# Mutating a minibinder against a nuclear transport factor 2 family protein

The target is a nuclear transport factor 2 family protein from Actinomycetes.

Target sequence: MLERDLETEDLARAAVERLRVTEVMTAYGLACDERDGTTLEQLFHPDATASYDVDGDLVGGPAIARWVPGATAHLRWQQHSLRPMRVEVAGDHATAVAYLTSHQVSFDEPGVTMMMNSRYDMELQCVDGAWRIRSLRLVVGTIEHRPVTLGSLVPDHRTEATHV

Starting binder: SEDDEKYIQFGRFMYPLYRRLWELGQQLAAARAAGDGEELARRLAAEIEALKAFMKESVREFQELMA

All structures and binding effects here are computed, and none has been checked by experiment.

## 1. Tyr18 to Gln, Phe62 to Trp

Tyr18, on the binder's first helix, hydrogen-bonds to target Asp55 and lies against Val54 and Met114. Binder Phe62, on the second helix, rests on target Trp67. Mutating them to Gln and Trp leaves predicted stability about unchanged, so the starting design remains the running best.

Gln18 keeps the Asp55 bond and the Met114 contact, suggesting that this position can do without a ring. Trp62, despite its size, only grazes Trp67.

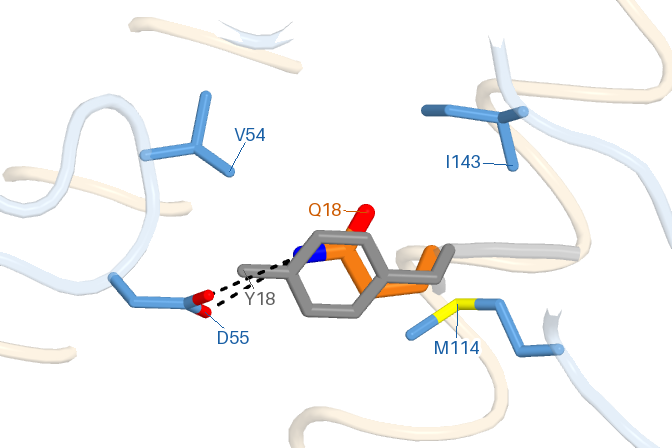
Tyr18 to Gln near target Val54, Asp55 and Met114, with the old side chain gray, the new one orange and target residues blue. Each close-up shows one of several predicted models, with close polar atoms joined by dashes; only those that persist from model to model count as bonds in the text.

## 2. Tyr18 to Thr, Arg19 to Asn

This variant shortens both Tyr18, the partner of target Asp55, and binder Arg19, which forms a salt bridge with target Glu109 and leans on His145. It is predicted to destabilize the complex severely and is dropped.

No reliable binding geometry emerges. The shorter side chains may fail to reach their acidic partners, but their effects cannot be separated.

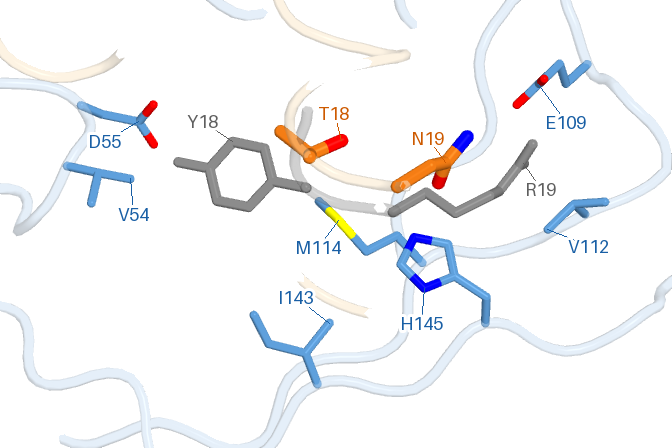
Tyr18 to Thr and Arg19 to Asn, overlaid on the earlier pose, with target Asp55, Glu109 and His145.

## 3. Ile8 to Ala, Arg12 to Leu

On the binder's first helix, Ile8 touches target Ala73 and Arg158, while Arg12 pairs with target Asp108. Substituting Ala and Leu brings a large predicted destabilization, and neither is kept.

The binder's placement is uncertain. Leucine cannot form a salt bridge and alanine offers less nonpolar surface, so either could contribute.

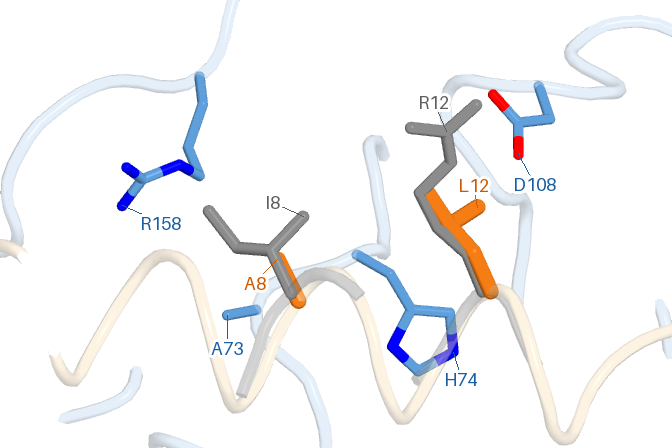
Ile8 to Ala and Arg12 to Leu, overlaid on the earlier pose, with target Ala73, Asp108 and Arg158.

## 4. Tyr7 to Ile, Arg12 to Lys

Binder Tyr7 lies against target Trp67 and Gly70. It becomes Ile, while Lys replaces the arginine facing target Asp108. The pair is predicted to destabilize the complex, so the running best stands.

The modeled arrangement is too doubtful to read contacts from. Since the positive charge survives, the cost may lie in the missing ring at position 7 or in lysine's different reach and hydrogen bonding.

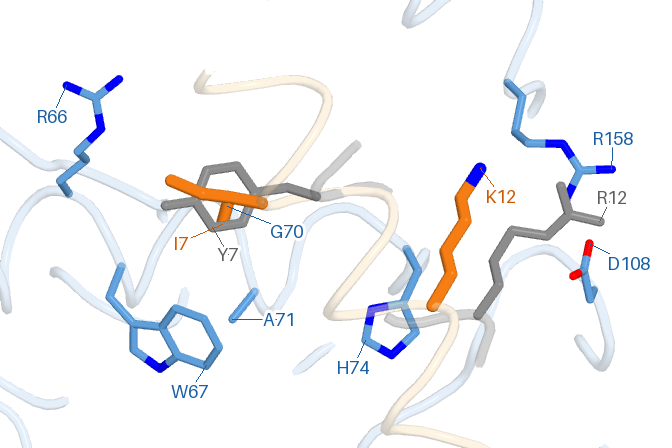
Tyr7 to Ile and Arg12 to Lys, with target Trp67, Gly70 and Asp108.

## 5. Arg12 to His, Tyr15 to Arg, Arg19 to Asn

Binder Tyr15 sits among target His74, Leu75, Gln104, Ser106 and Met114, hydrogen-bonding to the Gln104 backbone. The arginines flanking it pair with target Asp108 and Glu109. Changing all three destabilizes the modeled complex, and the variant is set aside.

His12 hydrogen-bonds to Asp108, and Asn19 to target His145. Arg15 keeps the backbone bond and takes over the Glu109 salt bridge, but loses the ring's packing. The new polar contacts apparently do not repay what is lost.

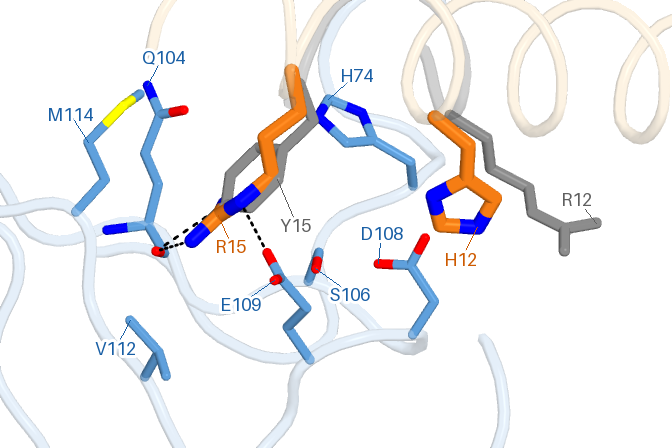
Tyr15 to Arg and Arg12 to His, with target His74, Gln104, Asp108 and Glu109.

## 6. Ile8 to Thr, Tyr15 to Lys

Thr replaces the binder isoleucine beside target Ala73, and Lys replaces the ring against target His74, Leu75 and Met114. The prediction is a strongly destabilized complex, and both are discarded.

There is no dependable pose to inspect. A charged amine plausibly suits the partly nonpolar site around position 15 poorly, though Thr8 may share the blame.

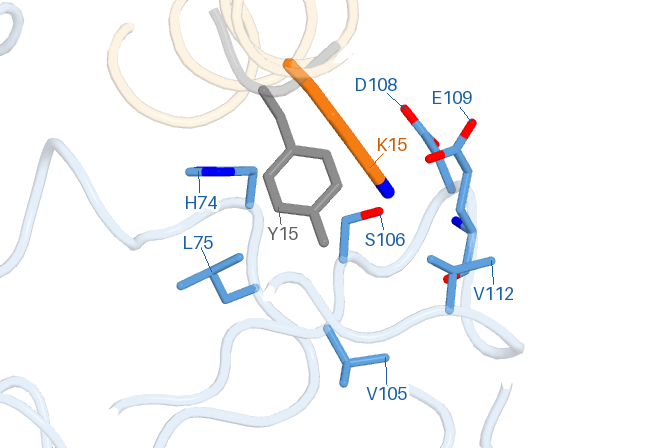
Tyr15 to Lys, overlaid on the earlier pose, with target His74, Leu75 and Ser106.

## 7. Tyr7 to Phe, Glu61 to Arg, Gln63 to Arg

Binder Tyr7 and Gln63 both touch target Trp67, while Glu61, on the binder's second helix, has no lasting target contact. Together these mutations are predicted to be roughly neutral and are not carried forward.

Phe7 retains tyrosine's contacts, so the hydroxyl looks dispensable. Arg63 reaches target Leu58 and bonds to the backbone of Asp55 and Asp57, while binder Met55 loses target Val54. New hydrogen bonds need not add up to a gain.

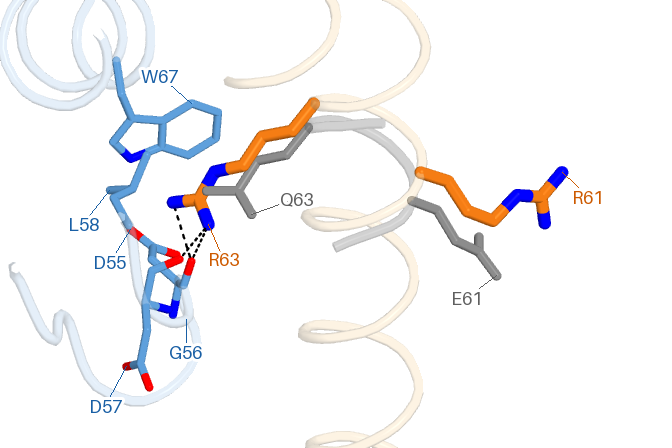
Gln63 to Arg and Glu61 to Arg, with target Asp55, Asp57, Leu58 and Trp67.

## 8. Tyr7 to Trp, Tyr18 to Lys

The binder ring on target Trp67 and Gly70 grows, and the tyrosine bonded to target Asp55 gives way to a positive charge. This is predicted to stabilize the complex and becomes the running best.

Trp7 extends its packing to target Ala71. Lys18 forms a salt bridge with Asp55 while still touching target Met114. Broader coverage of the target helix and complementary charge could both help, but neither is tested alone.

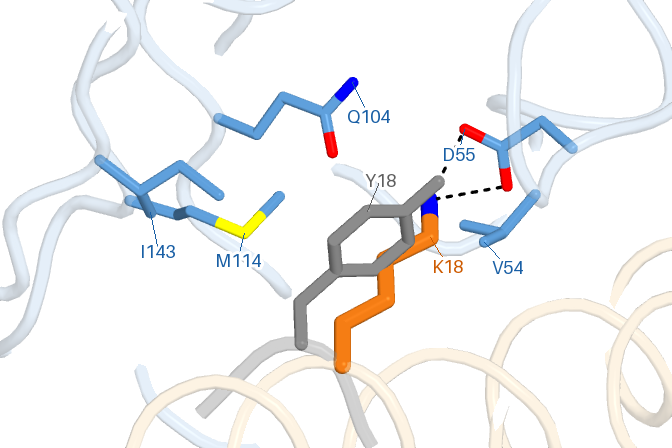
Tyr18 to Lys, with target Val54, Asp55 and Met114.

## 9. Phe13 to Tyr, Leu65 to Glu

Neither Phe13 on the binder's first helix nor Leu65 on its second engages the target consistently. Making them more polar has little effect on predicted stability, and the running best is unchanged.

Tyr13 and Glu65 find no steady partners either, which probably accounts for the indifference.

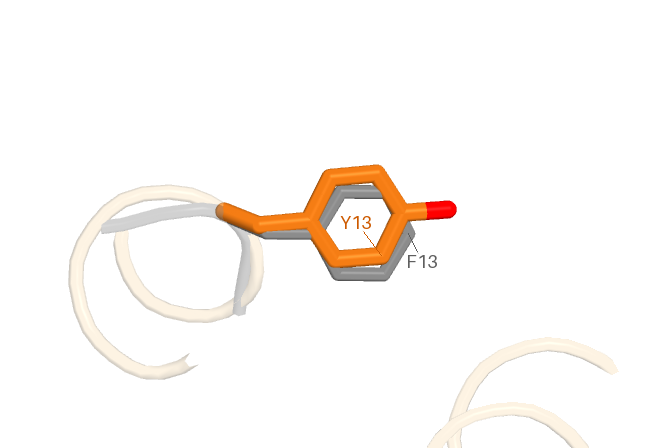
Phe13 to Tyr, with no target residue near enough to draw.

## 10. Ile8 to Ala, Phe62 to Tyr, Met66 to Tyr

In the binder, Ile8 meets target Ala73 and Arg158, Phe62 meets target Trp67, and the Met66 backbone bonds to target Arg66. Mutating them is predicted to destabilize the complex, so the variant is dropped.

Ala8 retains only Ala73, and the new tyrosines merely brush their target neighbors. Binder Trp7 also loses target Ala71. Salt bridges appear from binder Asp4 and Glu5 to target Arg35 and Arg158, but seemingly cannot offset the thinner packing.

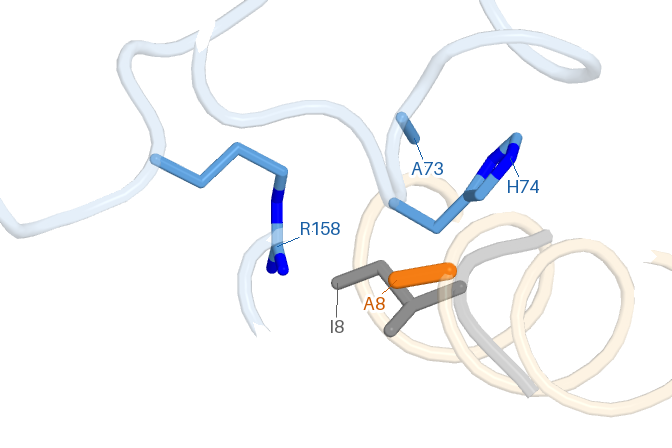
Ile8 to Ala, with target Ala73, His74 and Arg158.

## 11. Arg12 to Met, Tyr15 to Ser

Binder Arg12 pairs with target Asp108, although it also sits near the positive target Arg158. Binder Tyr15 fills the site by target His74 and Leu75. Met and Ser destabilize the predicted complex and are not retained.

Met12 makes only glancing contacts, and Ser15 hardly reaches His74. Any relief of charge repulsion appears outweighed by losing the salt bridge and the ring.

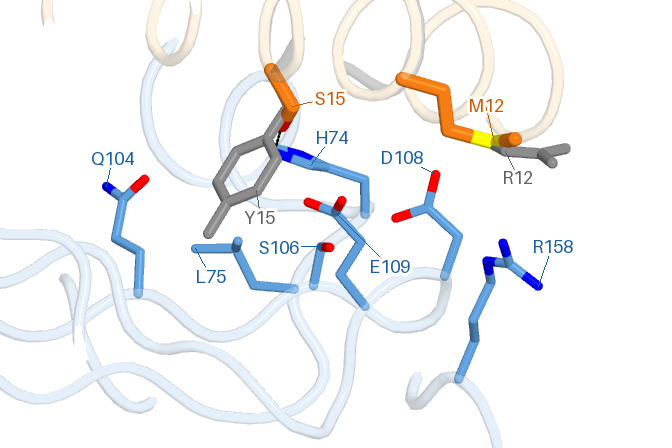
Tyr15 to Ser and Arg12 to Met, with target His74, Leu75, Asp108 and Arg158.

## 12. Arg19 to Asp, Met66 to Val

This reverses the charge of binder Arg19, which engages target Glu109 and His145, and shortens binder Met66, whose backbone bonds to target Arg66. Predicted destabilization is large, and the running best stays.

Val66 preserves the backbone bond. Asp19 still contacts His145 but puts a negative charge beside Glu109, making repulsion the likeliest explanation. Binder Trp22 also loses its hydrogen bond to the target Ile143 backbone.

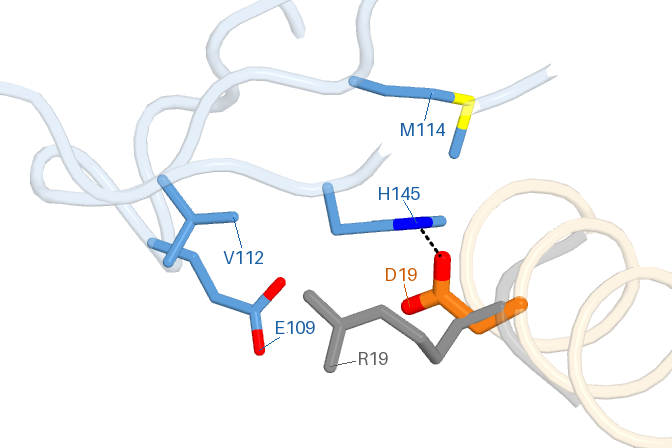
Arg19 to Asp, with target Glu109 and His145.

## 13. Gly11 to Ala, Lys52 to Leu

Gly11, on the binder's first helix, just skims target His74, and Lys52, on the second, rests against target Val54. Ala and Leu are predicted to destabilize the complex sharply, and both are rejected.

Leu52 keeps Val54 and Ala11 now presses on His74. However, binder Phe10 loses target Trp67, binder Arg12 stops packing against target Asp108, and binder Tyr15 loses its backbone bond. The added methyl may wedge the helix away from the target.

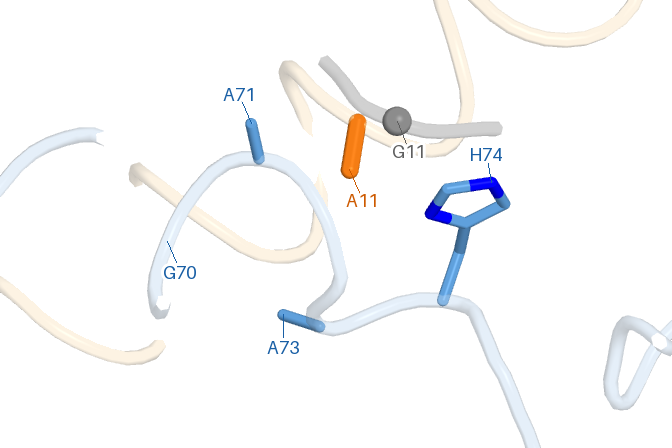
Gly11 to Ala, with target Gly70, Ala71 and His74.

## 14. Ile8 to Leu, Pro16 to Lys, Phe54 to Lys

Binder Ile8 contacts target Ala73 and Arg158, whereas binder Pro16 and Phe54 have no regular target partner. The combination is predicted to stabilize the complex and takes over as the running best.

Leu8 shifts onto target His74, neither lysine makes steady contact, and binder Tyr15 loses its bond to target Gln104. Leucine may fit better, or removing a mid-helix proline may steady the binder. The contacts alone do not settle it.

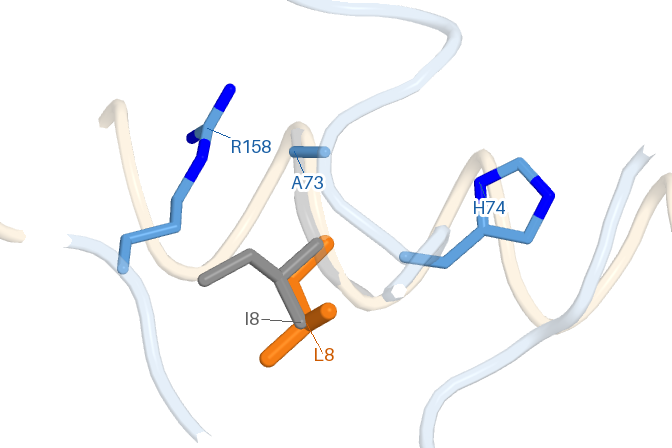
Ile8 to Leu, with target Ala73, His74 and Arg158.

## 15. Trp7 to Gln, Met14 to Phe

Binder Trp7 covers target Trp67, Gly70 and Ala71, while binder Met14 lightly touches target Val54 and Asp55. With Gln and Phe, the modeled complex is greatly destabilized, so neither goes forward.

Gln7 holds only Gly70, and Phe14 lies against the charged Asp55. Losing the ring at position 7 is a likely cause, consistent with variant 4, although both variants carry a second mutation.

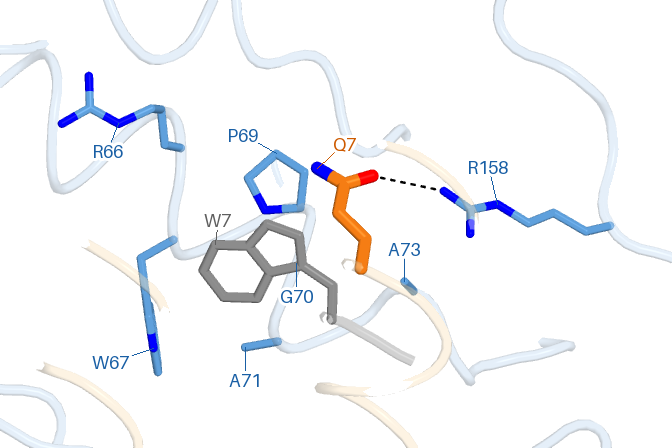
Trp7 to Gln, with target Trp67, Gly70 and Ala71.

## 16. Tyr15 to Phe, Val59 to Asn

In the running best, Tyr15 touches target His74 and Ser106, and Val59, on the second helix, touches target Asp55, Gly56 and Trp67. Phe and Asn are predicted to stabilize the complex, giving a new running best.

Phe15 adds packing with target Leu75, Gln104 and Met114, perhaps settling better without a hydroxyl that had already lost its partner. Asn59 hydrogen-bonds to Trp67 and the Asp55 backbone. Either could explain the gain, which comes even as binder Phe62 and Gln63 leave Trp67.

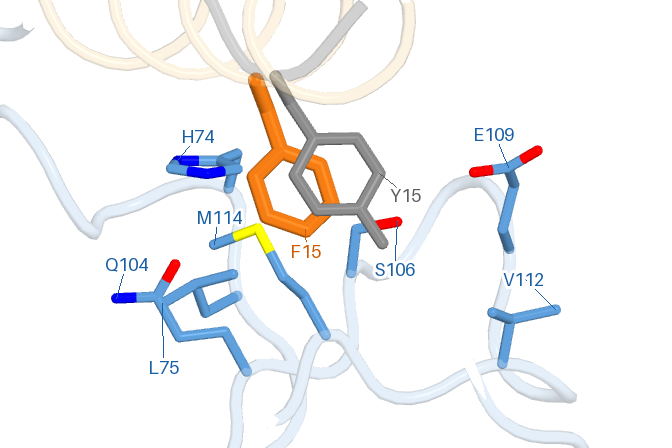
Tyr15 to Phe, with target His74, Leu75, Gln104, Ser106 and Met114.

## 17. Gly11 to Tyr, Arg43 to Glu

Binder Gly11 sits at the edge of contact with target Ala71 and His74, and Arg43, on the binder's second helix, has no steady target partner. Tyr and Glu are predicted to destabilize the complex heavily and are discarded.

Tyr11 touches Ala71 and His74 and hydrogen-bonds to target Trp67. Meanwhile binder Trp7 loses Ala71, and binder Phe10 loses both Trp67 and Ala71. As with alanine, a side chain here seems to displace its neighbors.

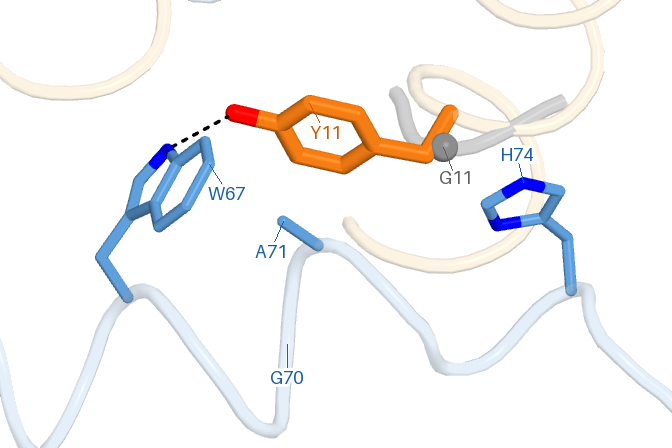
Gly11 to Tyr, with target Trp67, Ala71 and His74.

## What this target wants from a binder

The overall best is variant 16, predicted to form a far more stable complex than the starting design, with a confidently modeled interface. It carries Trp7, Leu8, Phe15, Lys16, Lys18, Lys54 and Asn59.

Final binder: SEDDEKWLQFGRFMFKLKRRLWELGQQLAAARAAGDGEELARRLAAEIEALKAKMKESNREFQELMA

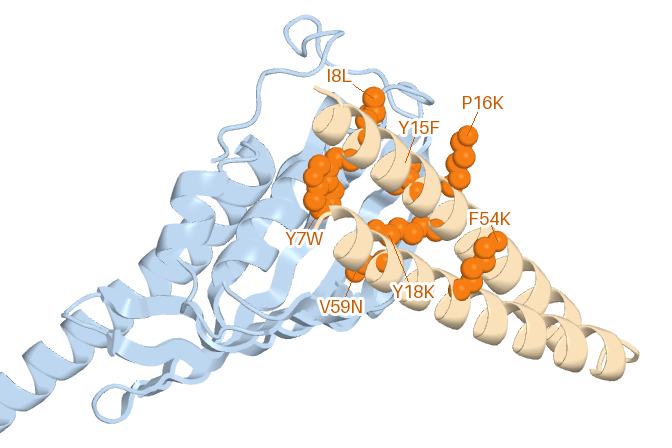
The final complex, with the target pale blue, the binder pale orange and side chains that differ from the start as orange spheres.

Because the mutations come in groups, preferences at single positions are inferences. On the binder's first helix, the predictions favor a large aromatic at 7 against target Trp67, Gly70 and Ala71, leucine at 8 against target His74, and phenylalanine at 15 between target His74, Leu75 and Met114. They also favor positive side chains at 12, 18 and 19, facing target Asp108, Asp55 and Glu109 respectively. Binder Phe10 (on target Trp67 and Ala71) and Trp22 (on target Ile143 and His145) add aromatic contacts, though neither is mutated here.

On the second helix, binder Lys52, Met55 and Lys56 surround target Val54. The favored design has amides at 59 and 63, hydrogen-bonding to the backbone of the target's Asp55 and Asp57.

The predictions argue against replacing binder Gly11, putting an acid at 19, removing the rings at 7 or 15, shrinking position 8, or giving up Arg12. They also disfavor gaining a contact at the expense of the packing around it.